A minibinder against a bacterial SET domain protein

A phenylalanine on one of the target's helices offered a broad, greasy ring for a binder to lean on. The target was a bacterial SET domain-containing protein, possibly just one domain of it, and the binder was a 77-residue minibinder. Every structure and every change in binding described here was a computed prediction, with nothing measured at the bench.

The target sequence: MLLVKTKIKASPIAGTGLFADEFIPKGTFIWRFKKGFDMRVGKDYPDTLQEPAKSFFSTYAYQNPQTLHYVLCADDARFVNHSDNPNTHCTEDSDDEDSATIASRDIKEGEELTEDYREFDTNPFGGFDTHTG

The starting binder: SELYQLDLPASSREQIERHIAEYLRLARGMRQEGIATEGDRLFYEWVARVLAIYLSAREGRPIPREEFERWFDEALA

This is the structural model for those sequences.
């Protein structure tokens, strides 16, 4: 679940992006897994899906590289774009098996939030970048 | 936000409620079909849950977790 005020809009990086709708100080928690809201499912779950659920899941879910489970964010967190120089990073969450996301630096209102997908996803560029190149 | 073929900010309460009801109806039908549809059943139950939580928050009336789970379980029965 997102823990800061955000909005979505067209991104200069790719498609839709996630943007700060307030000032976010360095070290602020931006996202943590919320039980009863976000989805966490086993590695074989995507093979049990039919369309349109399968394509939706494949587009937005990430796979934890340590546990191999999938996570699907229930809110606009699923629109966060990749950057090689992101303004967020993963940190251990003592209360959960999935890493939390924190601000790596101060983030201005209106700035796009970005992550390095390689920090938390077994397949950081699964399907999308291979179809555009 | 574009959750599950809805533009949620632009969607009326009635439109969101109709989608919740449709996804719950689909999930109930799939529960009767058994293991072959279990994956899709879980997905549409989750969609219905997320929409109901969104609508409650947007209406400024958050439902206590215990009351929500009871309502949701009854809706899936």
């Amino acid at each position: 679940m997102l823990l800061v005020k955000t909005k979505i809009k067209a991104s200069p990086i790719a498609g839709t992006g996630l943007f700060a709708d307030e000032f976010i100080p360095k070290g602020t928690f931006i996202w943590r897994f919320k039980k009863g809201f976000d989805m966490r499912v086993g590695k074989d779950y995507p093979d049990t899906l039919q369309e349109p659920a399968k394509s939706f899941f494949s587009t937005y879910a990430y796979q934890n590289p340590q546990t191999l489970h999938y996570v699907l964010c229930a809110d606009d967190a699923r629109f966060v774009n990749h950057s090689d120089n992101p303004n967020t990073h993963c940190t251990e969450d003592s209360d959960d098996e999935d890493s939390a996301t924190i601000a790596s630096r101060d983030i201005k209102e209106g700035e796009e939030l970005t992550e390095d997908y390689r920090e938390f996803d077994t397949n950081p560029f699964g399907g999308f970048d291979t179809h555009t190149g | 936000s574009e959750l599950y073929q809805l533009d949620l900010p632009a969607s009326s309460r009635e439109q969101i409620e109709r989608h919740i009801a449709e996804y719950l109806r689909l999930a109930r039908g799939m529960r009767q079909e058994g293991i072959a549809t279990e994956g899709d059943r879980l997905f549409y139950e989750w969609v219905a849950r997320v929409l109901a939580i969104y609508l409650s928050a947007r209406e400024g009336r958050p439902i206590p977790r215990e009351e929500f789970e009871r309502w949701f379980d009854e809706a899936l029965a």

That ring was the target's Phe56, and the binder met it with Tyr4 and Phe43. The binder's second helix supplied most of the interface, from Gly39 to Ile53. Each variant was made from the incumbent, the best design so far, and compared with it. Edits always refer to the binder, and the residues they touch belong to the target.

The first variant changed glutamate 2 to alanine, leucine 42 to glutamine and phenylalanine 43 to methionine. Glu2 had grazed the target's Arg78, Leu42 had rested on Tyr45, and Phe43 on Ala53 and Phe56. It ranked far worse, with no reliable placement of the binder. Flexible methionine may have filled the space less well than a rigid ring, though the edits could not be separated.

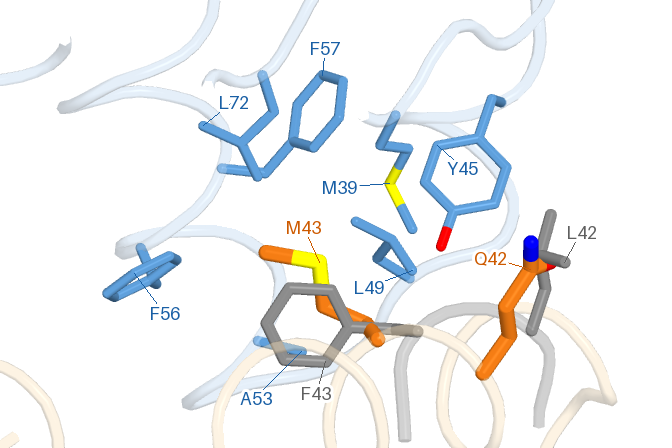
Phenylalanine 43 to methionine and leucine 42 to glutamine near the target's Tyr45, Ala53 and Phe56, with old side chains gray, new ones orange and target residues blue. The close-ups each come from a single predicted structure, whose polar contacts are dashed; the text goes by what most predictions agree on, which may be fewer bonds.

Next came aspartate 40 to methionine and arginine 49 to threonine. Asp40 had packed against the target's Gln50 and hydrogen-bonded to its backbone, while Arg49 had only brushed Gly36. The pair ranked far worse and left the pose uncertain. Methionine could not replace the carboxylate's hydrogen bond, which was one plausible cost.

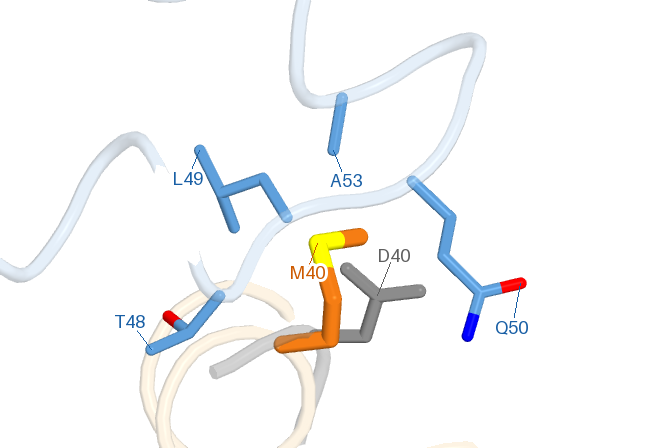
Aspartate 40 to methionine, overlaid on the earlier pose, beside the target's Leu49 and Gln50.

Phenylalanine 43 to glutamate was paired with arginine 49 to isoleucine, replacing the ring on the target's Ala53 and Phe56 and the light touch on Gly36. Again the design ranked far worse, without a dependable pose. Burying a charge among hydrophobic side chains was probably expensive.

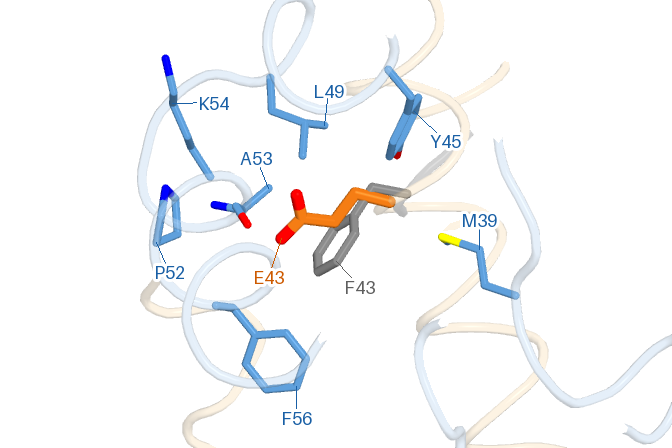
Phenylalanine 43 to glutamate, overlaid on the earlier pose, near the target's Ala53 and Phe56.

Another variant combined phenylalanine 43 to tyrosine, arginine 49 to glutamine and arginine 65 to glycine. The first two had the contacts just described, and Arg65, in the binder's third helix, had skimmed the target's Lys35. This ranked far worse, and no convincing complex emerged. The added hydroxyl may have lacked room, or glycine may have loosened the helix.

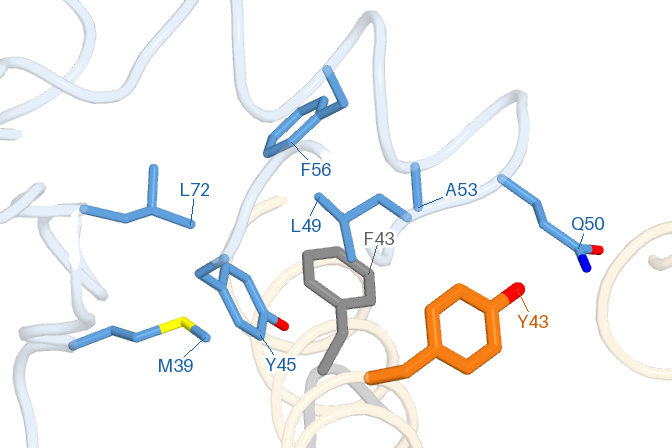
Phenylalanine 43 to tyrosine among the target's Leu49, Ala53 and Phe56.

Then came tyrosine 4 to methionine, arginine 49 to tyrosine and isoleucine 53 to serine. Tyr4 had lain on the target's Phe56, Arg49 near Gly36, and Ile53 on Phe37. The result ranked far worse, its placement unresolved. Weakening the packing against both phenylalanines at once may have been too much.

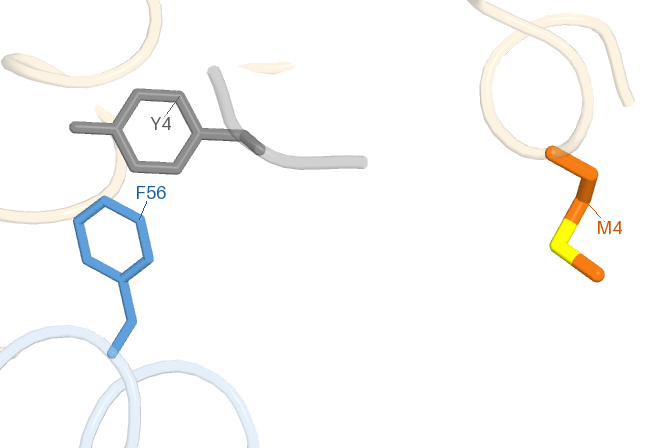
Tyrosine 4 to methionine, overlaid on the earlier pose, beside the target's Phe56.

Leucine 3 to valine, leucine 42 to aspartate and tryptophan 46 to arginine followed. Leu3 had grazed the target's Arg78, and Leu42 had covered Tyr45. Trp46 had hydrogen-bonded to the backbone of Phe37 while packing on Met39, Leu72, Cys73 and Ala74. This variant ranked far worse and gave no trustworthy pose. Arginine can donate a hydrogen bond, but it was presumably a poor substitute for an indole on such a nonpolar patch.

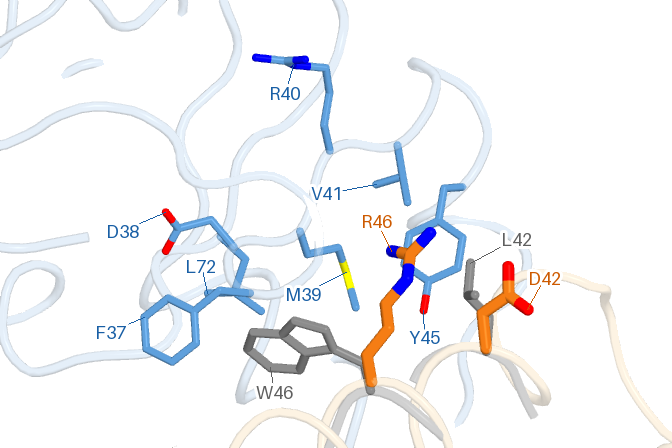
Tryptophan 46 to arginine and leucine 42 to aspartate, overlaid on the earlier pose, near the target's Phe37, Met39, Tyr45 and Leu72.

Tyrosine 4 to phenylalanine came with aspartate 40 to leucine, altering the residues that met the target's Phe56 and Gln50. They ranked far worse, with the binder's position in doubt. Position 4 kept its ring, so suspicion fell on losing the aspartate's hydrogen bond.

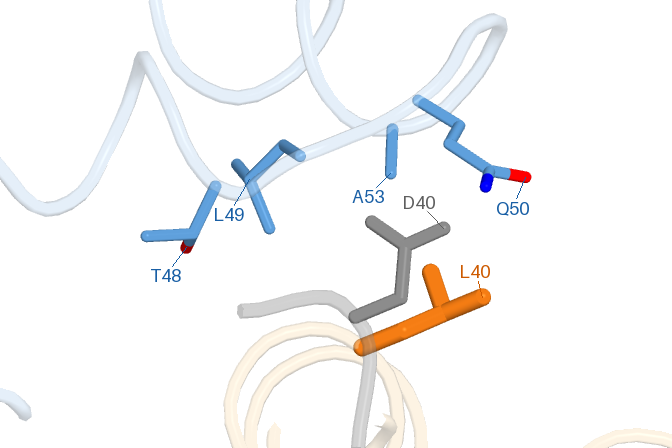
Aspartate 40 to leucine beside the target's Thr48, Leu49 and Gln50.

Tryptophan 46 to arginine returned, now with isoleucine 53 to aspartate. Both original residues had contacted the target's Phe37, the tryptophan also reaching Met39 and Leu72. The design ranked far worse and could not be placed with confidence. Two charges facing a hydrophobic surface were a likely reason.

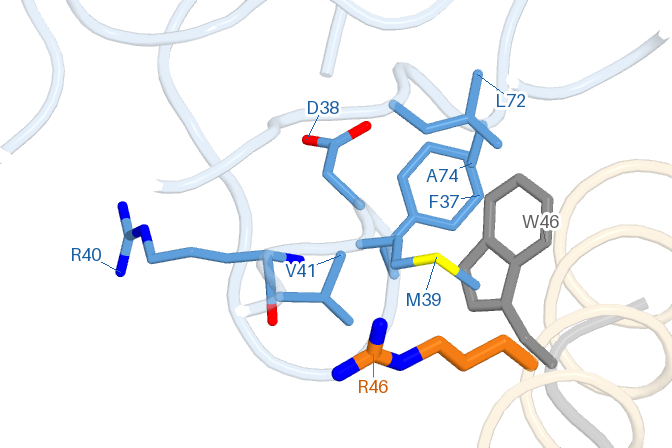
Tryptophan 46 to arginine, overlaid on the earlier pose, near the target's Phe37, Met39 and Leu72.

The next variant carried tyrosine 4 to phenylalanine, glycine 39 to arginine and tyrosine 44 to tryptophan. Tyr4 had touched the target's Phe56, Gly39 had hydrogen-bonded through its backbone to Tyr45, and Tyr44 had brushed Pro52 and Ala53. It ranked far worse, with no settled pose. Glycine lets a helix approach closely, and the added bulk may have prevented that.

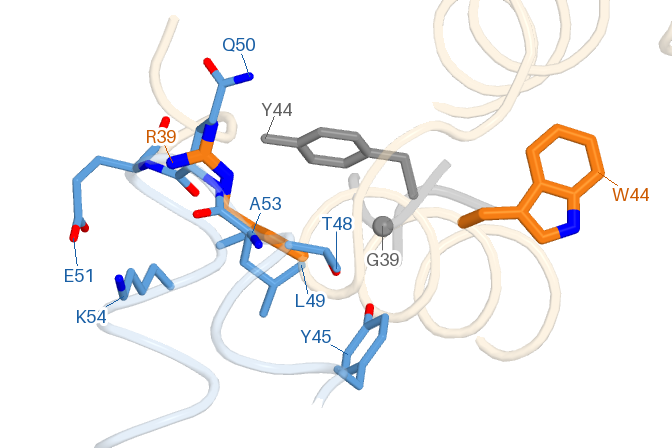
Glycine 39 to arginine and tyrosine 44 to tryptophan, overlaid on the earlier pose, near the target's Tyr45, Gln50 and Ala53.

Tyrosine 4 to phenylalanine was then combined with histidine 19 to glutamine. Tyr4 had packed on the target's Phe56, while His19, in the first helix, had no lasting contact. This variant ranked better and became the incumbent. Phe4 now lay on both Pro52 and Phe56, and Gln19 still had no steady partner. Shedding the hydroxyl may have suited that nonpolar surface, though either edit could have been responsible. The earlier setbacks with Phe4 probably reflected its companion edits.

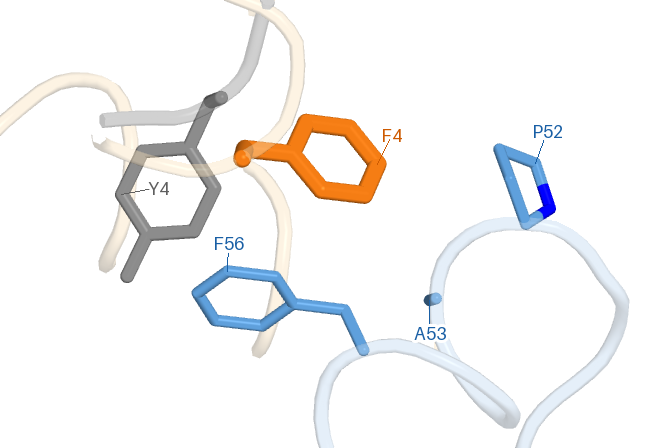
Tyrosine 4 to phenylalanine beside the target's Pro52, Ala53 and Phe56.

On this incumbent came serine 11 to phenylalanine and arginine 49 to threonine. Ser11 had made no steady contact, and Arg49 had just reached the target's Gly36. The variant ranked far worse and had no credible pose. Such sparse contacts did not explain the loss, though threonine suits a helix less well than arginine does.

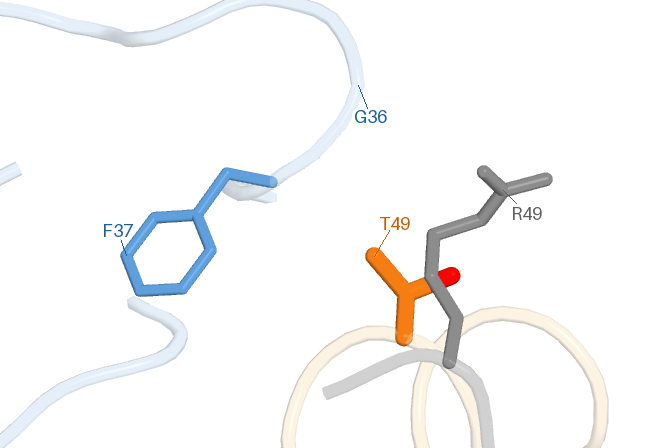
Arginine 49 to threonine, overlaid on the earlier pose, near the target's Gly36 and Phe37.

Phenylalanine 4 to tyrosine, phenylalanine 43 to methionine and arginine 49 to glutamate went in together. Phe4 had covered the target's Pro52 and Phe56, and Arg49 had skimmed Gly36. Phe43 had packed on Ala53 and Phe56, with a backbone hydrogen bond to Tyr45. The combination ranked far worse, leaving the arrangement uncertain. Every replacement of Phe43 or Arg49 had accompanied a steep drop, suggesting that they mattered, but neither had been changed alone.

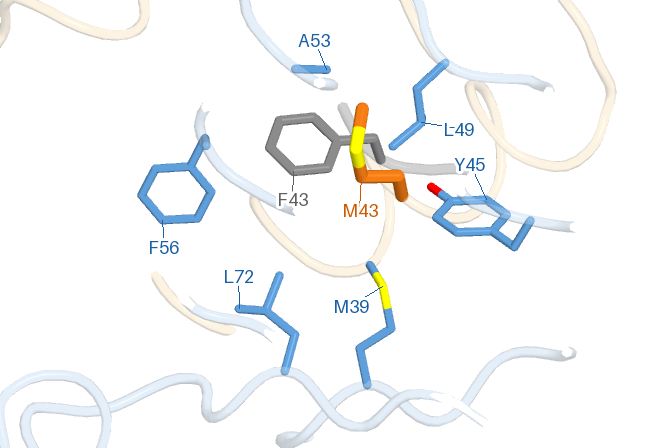
Phenylalanine 43 to methionine, overlaid on the earlier pose, near the target's Tyr45, Ala53 and Phe56.

Serine 11 to phenylalanine appeared again, with glutamate 17 to aspartate and glutamate 33 to serine. None of the three old residues had touched the target consistently. This variant ranked far better and took over as incumbent. The pose shifted, and Phe11 packed on the target's Met1, Leu2, Phe37 and Asp75. Ser33 grazed Glu51 and Pro52, while Asp17 stayed clear. The binder's Leu6 gained Lys34 and Phe37, its Ala10 gained Leu3, and its Phe4 left Phe56.

The new ring plausibly anchored an additional hydrophobic patch, although no variant isolated it. The same ring had accompanied a steep drop earlier, so its value apparently depended on keeping Arg49, on the other two edits, or both.

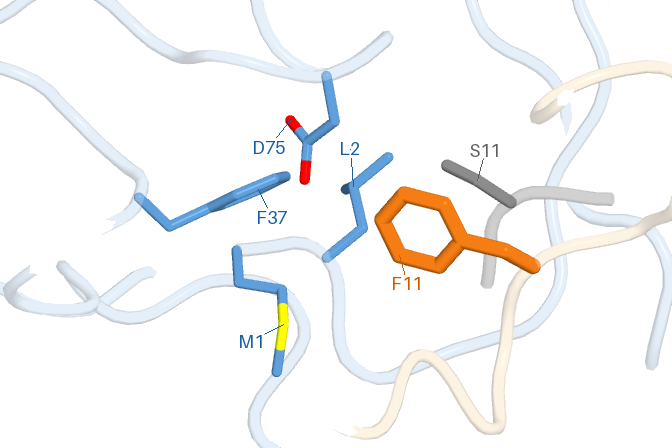
Serine 11 to phenylalanine, with the old binder overlaid on the new pose, among the target's Met1, Leu2, Phe37 and Asp75.

Glutamine 19 to tyrosine and tyrosine 23 to glutamate followed. In the shifted pose, Gln19 had hydrogen-bonded to the target's Asp76 and Arg78. Tyr23 had packed on Phe56 and Ala74, with hydrogen bonds to Arg78 and the Ala74 backbone. The variant ranked about the same, so the incumbent stayed. Tyr19 packed on Asp75, Asp76 and Arg78 and hydrogen-bonded to both aspartates, while Glu23 only grazed Arg78. Gains at one position may have offset losses at the other.

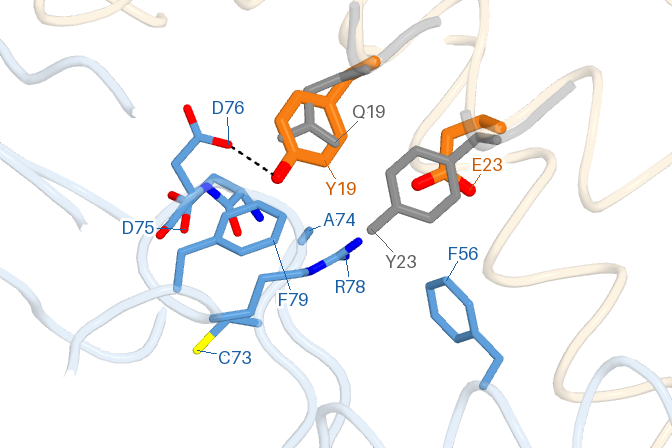
Glutamine 19 to tyrosine and tyrosine 23 to glutamate near the target's Phe56, Asp75, Asp76 and Arg78.

Then came alanine 36 to serine and isoleucine 53 to tyrosine, where Ala36 had brushed the target's Gln50 and Ile53 had rested on Phe37. The pair ranked level with the incumbent and was not kept. Ser36 hydrogen-bonded to Gln50, Tyr53 reached Met1 as well as Phe37, and the binder's Asp7 formed a salt bridge with Lys34. However, the binder's Leu6 lost Lys34 and Phe37, and its Arg49 lost Gly36, so contacts seemed to have been traded with little net gain.

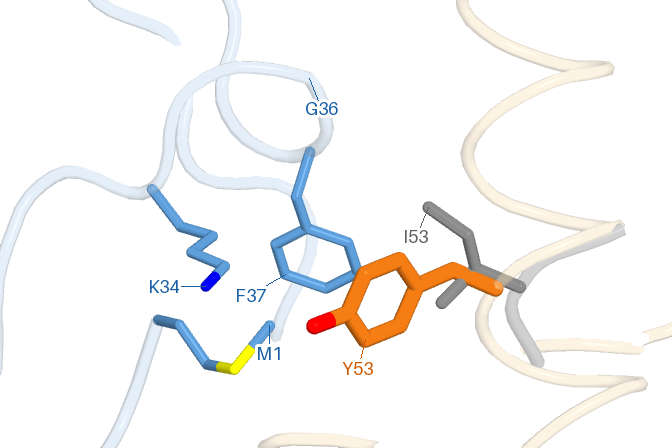
Isoleucine 53 to tyrosine near the target's Met1, Lys34 and Phe37.

Leucine 6 to alanine and leucine 8 to alanine shortened two loop side chains. Leu6 had packed on the target's Met1, Lys34 and Phe37, and Leu8 had grazed Met1. The design ranked neither better nor worse, and the incumbent remained. Neither alanine held a steady contact, while the binder's Trp46 picked up Phe56. The leucines apparently contributed little that could not be made up elsewhere.

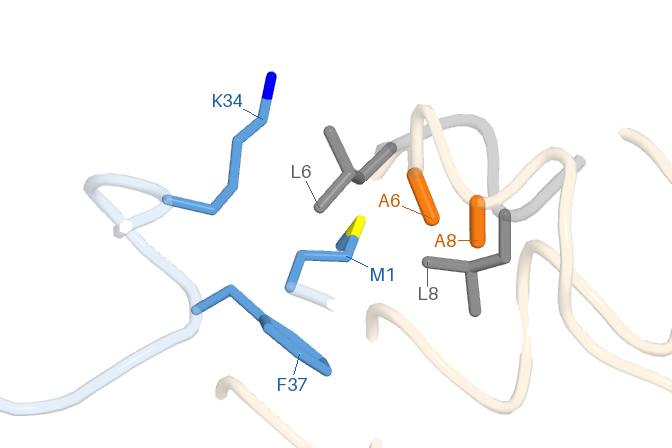
Leucine 6 to alanine and leucine 8 to alanine near the target's Met1, Lys34 and Phe37.

Leucine 42 to glutamine was paired with valine 50 to glycine. Leu42 had packed on the target's Tyr45, and Val50 on Ala74. This ranked much the same and was set aside. Gln42 still lay against Tyr45, probably using its methylene groups, while Gly50 lost contact. The binder's Tyr23 also lost packing on Ala74, and its Phe43 on Leu49. Glutamine was thus tolerable here, although it had been part of the first variant's drop in a different background.

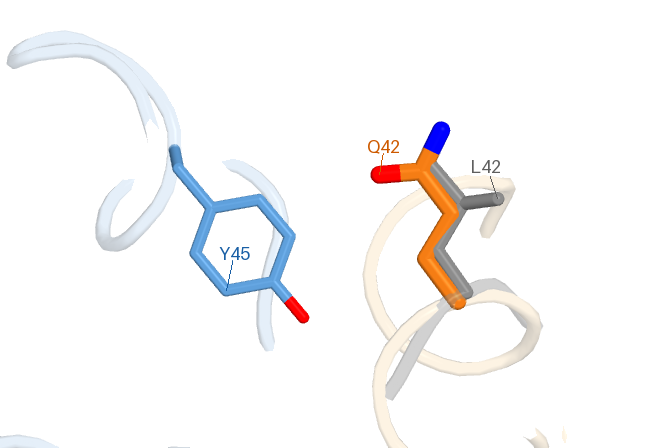
Leucine 42 to glutamine beside the target's Tyr45.

The best design overall therefore carried tyrosine 4 to phenylalanine, serine 11 to phenylalanine, glutamate 17 to aspartate, histidine 19 to glutamine and glutamate 33 to serine. It ranked far better than the start, with a confidently predicted interface.

Its sequence: SELFQLDLPAFSREQIDRQIAEYLRLARGMRQSGIATEGDRLFYEWVARVLAIYLSAREGRPIPREEFERWFDEALA

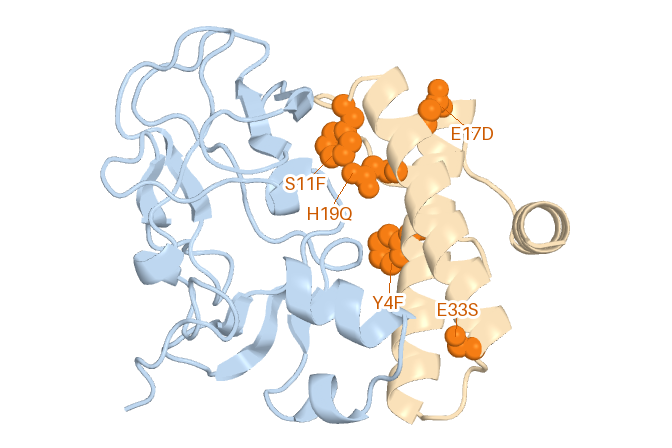
The final complex, with the target pale blue, the binder pale orange and side chains that differ from the start as orange spheres.

The predictions favored a hydrophobic core built on two binder aromatics. Phe43 sat among the target's Met39, Leu49, Ala53, Phe56, Phe57 and Leu72, and Trp46 covered Met39, Leu72 and Ala74 while hydrogen-bonding to the Phe37 backbone. Beside them, the favored designs kept a tiny residue at binder position 39 against Tyr45, and an aspartate at 40 for the Gln50 backbone.

The best pose added an aromatic at binder position 11 against the target's N-terminus and Phe37, with a large hydrophobic or aromatic residue at 53 nearby. The target's Asp76 and Arg78 took polar partners: the binder's Gln15, Arg18 and Gln19 engaged the former, and Gln19 and Tyr23 the latter. Binder positions 6, 8, 42 and 50 tolerated the smaller or more polar residues tried in that pose.

The predictions argued against charges at binder positions 43, 46 and 53, bulk at 39, greasy replacements at 40, and giving up Arg49. Each warning came from edits made in combination, so it remained an inference about predicted binding.